Review of a minibinder against a Streptomyces GCN5 family acetyltransferase

The binder covered a mostly helical surface of a GCN5 family acetyltransferase from Streptomyces. One target helix presented valine, glycine and tyrosine, and another carried a tryptophan among acidic residues and an arginine, with a few strand and loop residues alongside.

Target sequence: MHLDPMVFRFTASGPSADTAFTRHAAEDGDRPADPFARRADLTKVGRVTVVRDRSALGPVIAGYFNASAPSSVPYGAALDEDDADWLADRLIEEDAPCVRSGGAGALLLKPTGAEPTWLFFGWSTPRG

The starting design was a 64-residue minibinder with two helices and a trailing loop.

Starting sequence: SLLERWRRRARRLERELEELLESGRASPEEIEAAAARAKAAYRVIRVLRRIYYGSYDPDADDDV

Backbone model:
């Protein structure tokens, strides 16, 4: 495979990260390919990792994220989308284990509806 | 490269936030401003990453 990986980032809802990812990937696969705006091939993502441990950011910044959540929410609790985007971008730039080798990272977002909403991010090959 | 410059800037801004948090003397407004600057730098990195690695998503924002 000669093609460079493409970064992806999207939100999707579902009762688990795996269900939300799989549902979105199926919907994306039903859309026609666009040779002028190629998208990452989500069927090539071999695993989804829910990121609960923020230690990759260092203890001080991780503490900032925890202080932004209600005090009763456990470690790795839901984030607003801006904070989730920050963490996702940092994990991509650090080549964290969650996004290595065909993986996708997942971050739980603050609830916006009946089902949990997740931010997914990572790298995958271009869709053919 | 421009991407490398913004990576260094983003890490510098994160260090500034860390220093404010560790000092225990920063006001909430100072902490939020430092966090906002770091997030904005990562947003620029995200845009540049899309430019350098090609078009990925038609929803790419126009933030910077």
């Amino acid at each position: 495979m000669h093609l460079d990986p493409m970064v992806f980032r999207f939100t999707a809802s579902g009762p688990s990260a795996d269900t939300a990812f799989t549902r979105h990937a199926a919907e994306d696969g039903d859309r026609p390919a666009d040779p002028f705006a190629r998208r990452a091939d989500l069927t090539k993502v071999g695993r989804v990792t829910v990121v609960r441990d923020r230690s990759a950011l260092g203890p001080v910044i991780a503490g900032y994220f925890n202080a932004s959540a209600p005090s009763s929410v456990p470690y790795g609790a839901a984030l607003d989308e801006d904070d989730a985007d920050w963490l996702a971008d940092r994990l991509i730039e650090e080549d964290a284990p969650c996004v290595r080798s065909g993986g996708a990272g997942a971050l739980l977002l603050k609830p916006t509806g009946a089902e949990p909403t997740w931010l997914f991010f990572g790298w995958s090959t271009p869709r053919g | 490269s421009l991407l490398e410059r913004w990576r260094r800037r983003a890490r510098r801004l994160e260090r500034e936030l860390e220093e404010l948090l560790e000092s225990g003397r920063a006001s909430p407004e100072e902490i939020e401003a430092a966090a906002a600057r770091a997030k904005a730098a990562y947003r620029v990195i995200r845009v540049l990453r899309r430019i350098y690695y090609g078009s990925y998503d038609p929803d790419a924002d126009d933030d910077v």

Each step made one mutation in the template, meaning the best binder so far, and only an improvement replaced it. The structures and binding effects, however plausible, were computed and not measured.

The first step put alanine in place of Glu32, a second-helix residue with no steady target contact. The variant's predicted binding paralleled the template's. Alanine made no contact either, and small rearrangements along the binder's first helix brought no evident benefit, so Glu32 stayed.

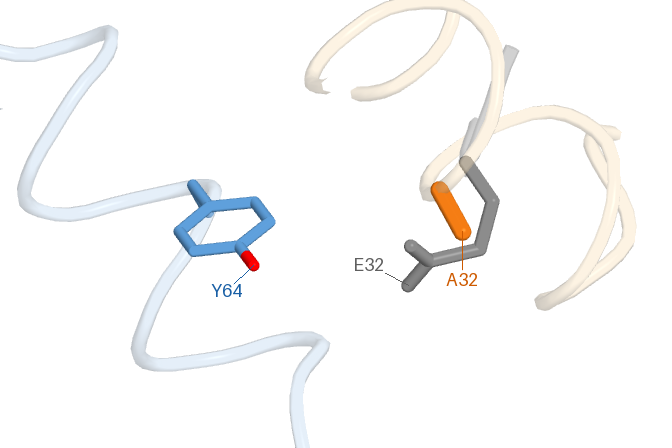
Alanine (orange) in place of Glu32 (gray), with the target's Tyr64 in blue. These views use one predicted model apiece and draw its polar contacts as dashes; the text goes by what most predictions agree on, which may be fewer bonds.

Next came proline in place of Ser55, a loop residue that grazed the target's Met6 and Arg38. The predicted effect was favorable, and this variant became the template. Proline made no lasting contact, but the binder shifted, bringing its Leu17, Leu21 and Glu32 against target Val60, Gly63 and Tyr64, respectively, and leaving target Ile61. Proline restricts the backbone, so a stiffer loop may have helped.

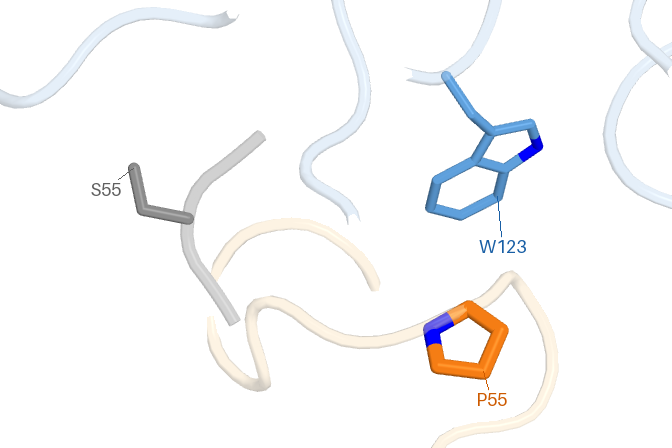
Proline in place of Ser55, with target Trp123 and the old binder laid onto the new pose.

Lysine was then tried in place of Ile45, which rested against target Glu93 from the second helix. Relative to the template, predicted affinity fell sharply, and the binder could not be placed reliably. Although lysine could in principle pair with glutamate, the site probably needed isoleucine's branched, nonpolar bulk.

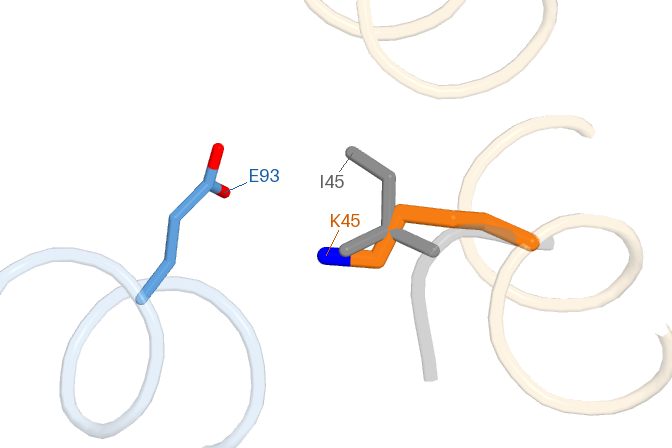
Lysine in place of Ile45, with target Glu93.

On the first helix, asparagine went in place of Leu21, which lay against target Gly63 and Tyr64. This variant was predicted to underperform the template by a wide margin. Asparagine only brushed Tyr64, and the binder's Glu32 lost that ring too. A short polar side chain seemed a poor cover for this nonpolar patch.

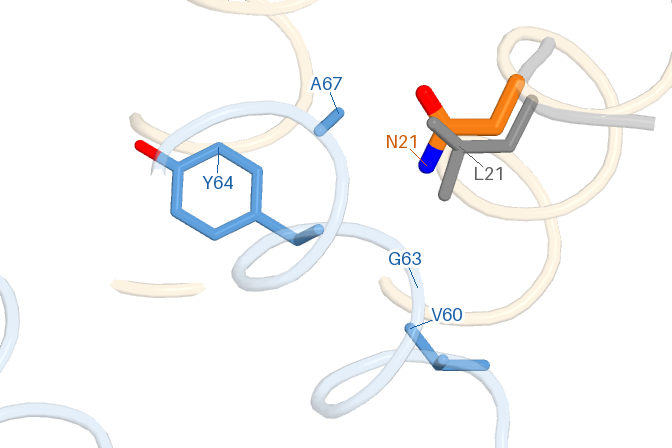
Asparagine in place of Leu21, with target Val60, Gly63, Tyr64 and Ala67.

One helical turn away, leucine went in place of Glu18, which touched target Val60. The computed verdict was favorable, and the mutation was carried forward. Leucine reached both Pro59 and Val60 of the target, while the binder's Glu14 also settled against Val60. These nonpolar target residues likely suited a hydrocarbon neighbor better than a charged one.

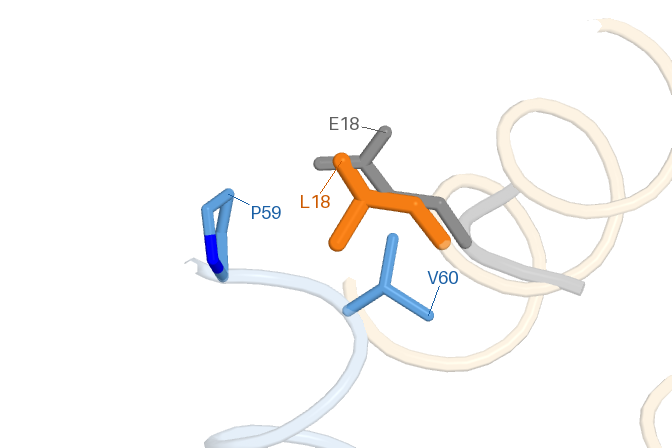
Leucine in place of Glu18, with target Pro59 and Val60.

The following step put asparagine in place of Tyr42, a second-helix residue spanning target Trp86, Asp89, Arg90 and Glu93. It lowered modelled affinity far below the template's. Asparagine reached only Trp86 and Asp89, and the binder's Glu14 lost its hydrogen bond to Trp86. The large ring apparently both covered the target helix and supported a neighboring interaction.

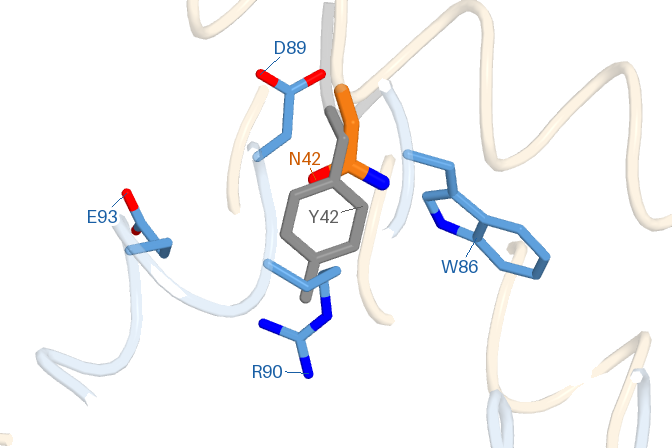
Asparagine in place of Tyr42, with target Trp86, Asp89, Arg90 and Glu93.

Glutamine was tried in place of the adjacent Arg43, which only skimmed target Asp89. Predicted binding matched that of the template, which was kept. Glutamine made the same marginal contact, suggesting that the positive charge contributed little.

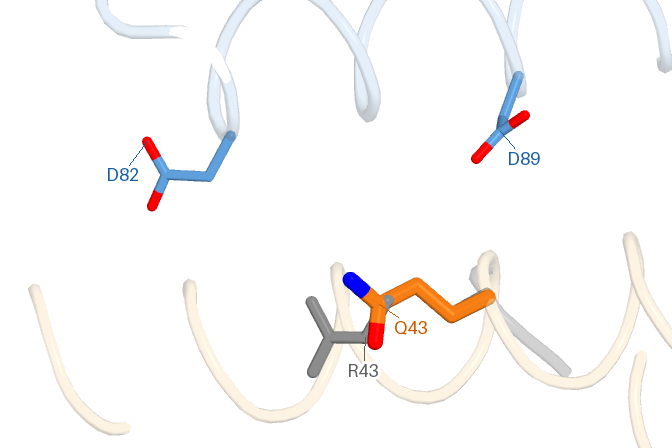
Glutamine in place of Arg43, with target Asp82 and Asp89.

Phenylalanine then went in place of Leu21, over target Gly63 and Tyr64. The prediction was unfavorable. The ring kept both contacts and added target Val60, and the binder's Lys39 gained a hydrogen bond to Tyr64. These gains did not explain the decline, though a rigid ring may have fitted less comfortably than leucine.

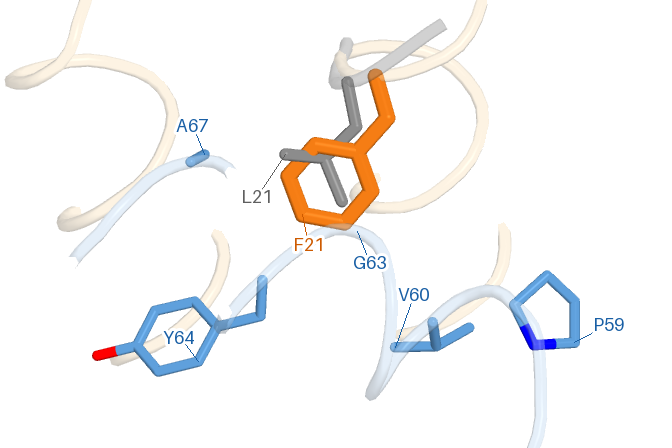
Phenylalanine in place of Leu21, with target Pro59, Val60, Gly63, Tyr64 and Ala67.

Isoleucine went in place of Leu17, a first-helix residue touching target Val60 and Trp86. Expected affinity stayed at baseline, and leucine was retained. Isoleucine held both contacts, and the binder's Glu14 added packing against Trp86. A nonpolar side chain of equal size appeared to do the same job.

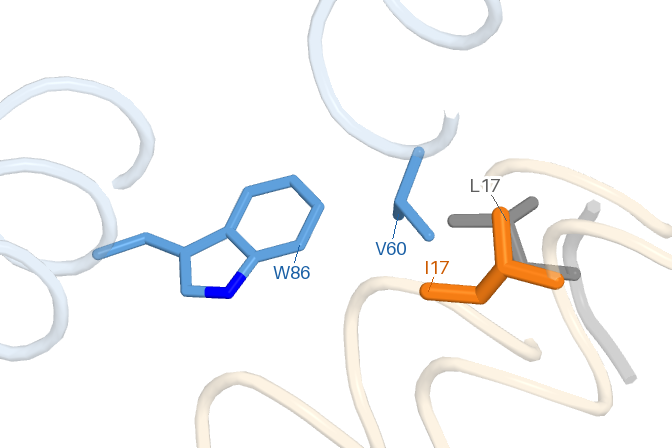
Isoleucine in place of Leu17, with target Val60 and Trp86.

Valine in place of Leu17 altered the same link between target Val60 and Trp86. This variant's predicted binding fell far short of the template's. Valine touched only Val60, and the binder shifted so that its Ala35 and Ala38 met Trp86. With one carbon fewer, valine was probably too short to bridge the two target residues.

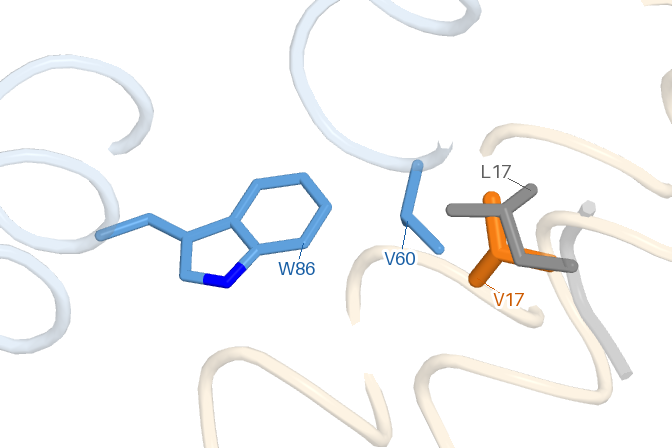
Valine in place of Leu17, with target Val60 and Trp86.

Late in the second helix, histidine went in place of Ile51, which had no persistent contact with the target. The predicted effect was favorable, and histidine joined the template. The pose moved, but histidine also stayed clear of the target, so contacts did not explain the gain. An indirect effect on the binder's shape was possible.

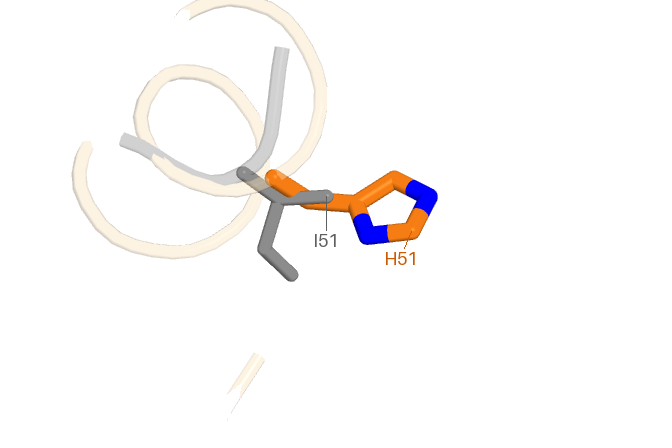
Histidine in place of Ile51, with no target residue close enough to be drawn.

Glutamine was tested in place of Glu14, on the first helix. The glutamate touched target Val60, hydrogen-bonded to Trp86 and formed a salt bridge with Arg90. Against the template, computed affinity dropped steeply. Glutamine still touched Val60 and made a hydrogen bond to Arg90, but lost both the salt bridge and the bond to Trp86. Since the two side chains are similar in size, the charged carboxylate was probably what mattered.

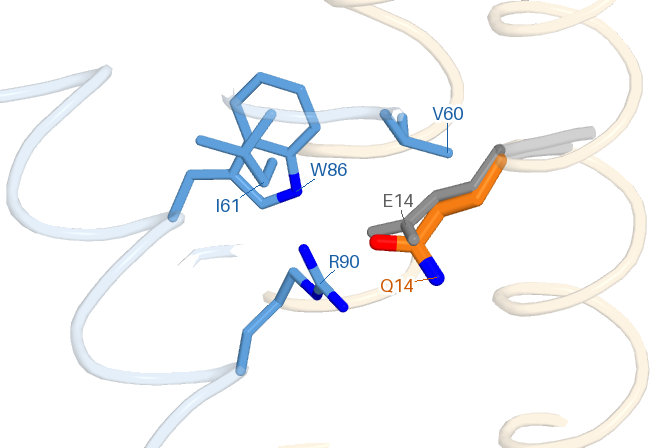
Glutamine in place of Glu14, with target Val60, Ile61, Trp86 and Arg90.

Tyrosine went in place of Ala35, which faced target Tyr64 from the second helix. The variant was predicted to bind far less well than the template. No dependable arrangement of the complex emerged, perhaps because the ring could not fit where a methyl group had sat.

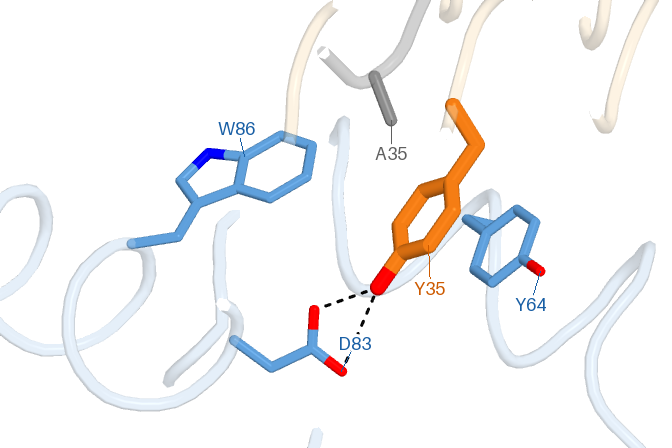
Tyrosine in place of Ala35, with target Tyr64, Asp83 and Trp86.

Early in the first helix, alanine went in place of Arg7, a salt-bridge partner of target Glu93. The computed call was neutral, and arginine stayed. Alanine hardly reached Glu93, so the bridge seemed dispensable, possibly because the binder's Arg49 could also pair with that glutamate.

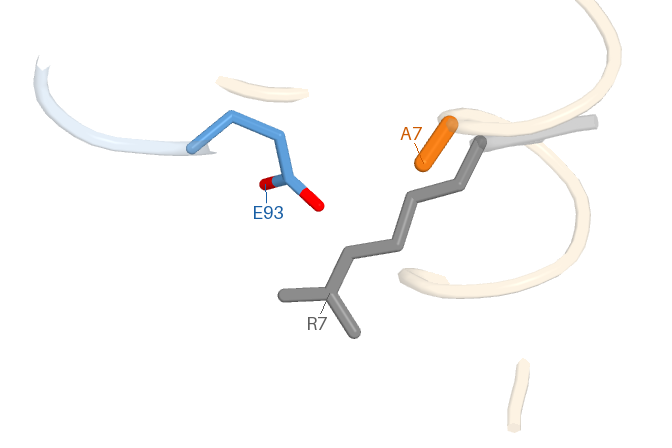
Alanine in place of Arg7, with target Glu93.

Phenylalanine in place of Leu21, the residue covering target Gly63 and Tyr64, was now tried in the template carrying His51. It lowered predicted affinity. The ring added target Val60 and Ala67 to those contacts, but the binder's Leu18 lost Val60 and its Tyr53 lost target Trp123. Extra bulk here may have disturbed the fit elsewhere.

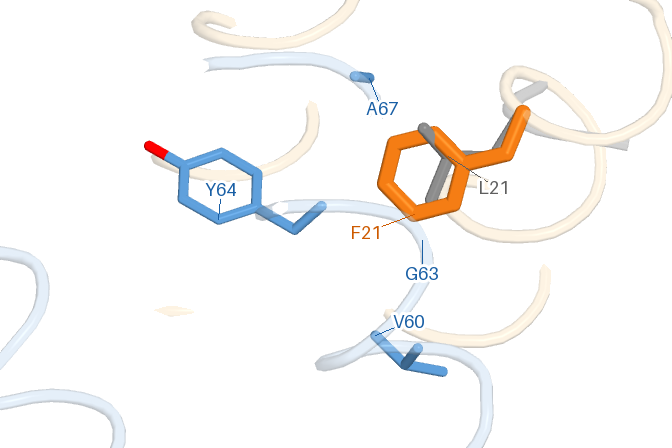
Phenylalanine in place of Leu21, with target Val60, Gly63, Tyr64 and Ala67.

In the trailing loop, glutamate went in place of Pro58, which had no regular partner on the target. Modelled binding paralleled the template's, so proline remained. Glutamate found no partner either, as might be expected outside the interface.

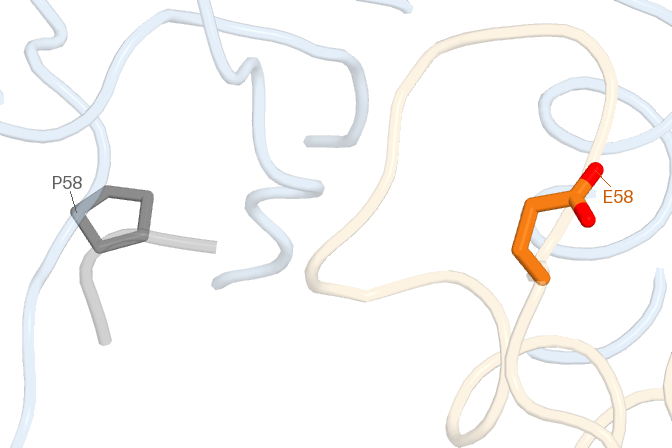
Glutamate in place of Pro58, with the old binder laid onto the new pose and no target residue near enough to be drawn.

Lysine followed in place of Glu32, which by then lay against target Tyr64 and hydrogen-bonded to it. The predicted effect was neutral, leaving the template unchanged. Lysine made no steady contact, and the binder's Tyr53 left target Trp123. The binder's Lys39, however, formed a hydrogen bond to Tyr64, which may have compensated.

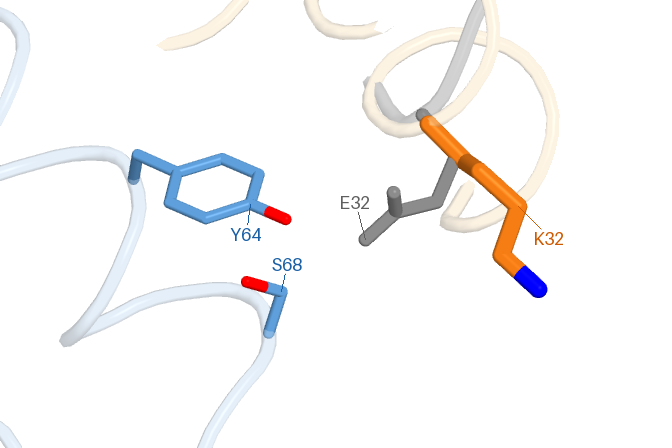
Lysine in place of Glu32, with target Tyr64 and Ser68.

Serine went in place of Ala35, also against target Tyr64. It kept expected affinity at baseline and was not adopted. Serine held that contact in a shifted pose, where binder Lys39 replaced Glu32 as the hydrogen-bond partner of Tyr64 and binder Tyr53 lost target Trp123. Taken with the tyrosine variant, this suggested that small size mattered more here than polarity.

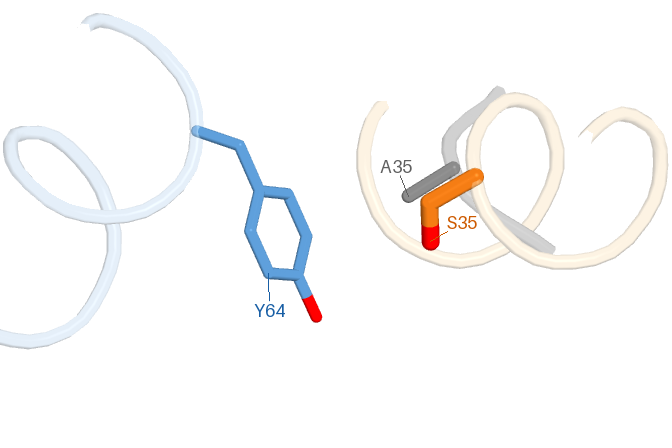
Serine in place of Ala35, with target Tyr64.

Alanine was tried in place of Leu17, between target Val60 and Trp86. The variant greatly underperformed the template in predicted binding. Alanine reached neither residue and the pose shifted, with binder Glu14 and Leu18 losing Val60 and binder Leu21 losing target Tyr64. The binder's Arg11 also came close to the like-charged target Arg90. As with valine, the side chain seemed too small to seat the first helix.

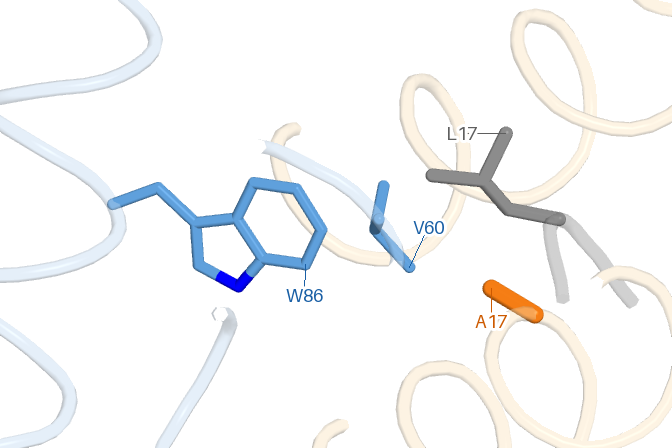
Alanine in place of Leu17, with target Val60 and Trp86.

The best design carried leucine in place of Glu18, histidine in place of Ile51 and proline in place of Ser55. It was predicted to bind far better than the starting design, and its interface was modelled with confidence.

Final sequence: SLLERWRRRARRLERELLELLESGRASPEEIEAAAARAKAAYRVIRVLRRHYYGPYDPDADDDV

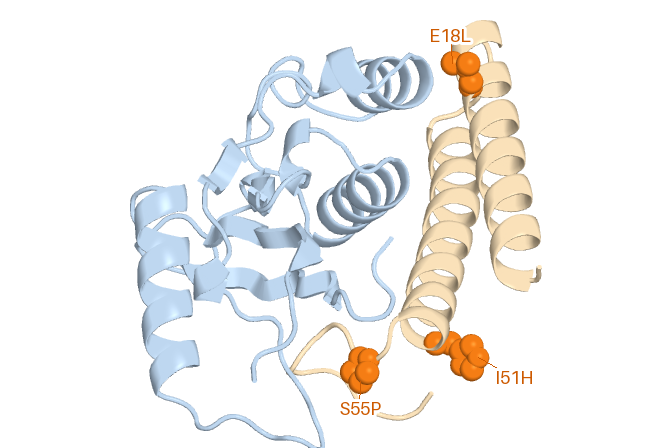
The final complex, with the target pale blue, the binder pale orange and the side chains that differ from the start as orange spheres.

On the binder's first helix, the predictions favored medium-sized aliphatic side chains: leucine or isoleucine at 17 to bridge target Val60 and Trp86, leucine at 18 over Pro59 and Val60, and leucine at 21 over Gly63 and Tyr64. Beside them they favored glutamate at 14, engaging target Trp86 and Arg90. On the second helix they favored a small residue at 35 against target Tyr64, tyrosine at 42 across Trp86, Asp89 and Arg90, and isoleucine at 45 against Glu93.

The binder's Lys39, Arg46 and Arg49 paired with acidic target residues, though no mutation tested them. His51 and Pro55 were favored without steady target contact, while binder positions 7, 32, 43 and 58 tolerated the substitutions tried. The predictions argued against removing the charge at 14, shortening 17 or 42, placing a short polar or aromatic residue at 21, crowding 35 with a ring, or putting lysine at 45.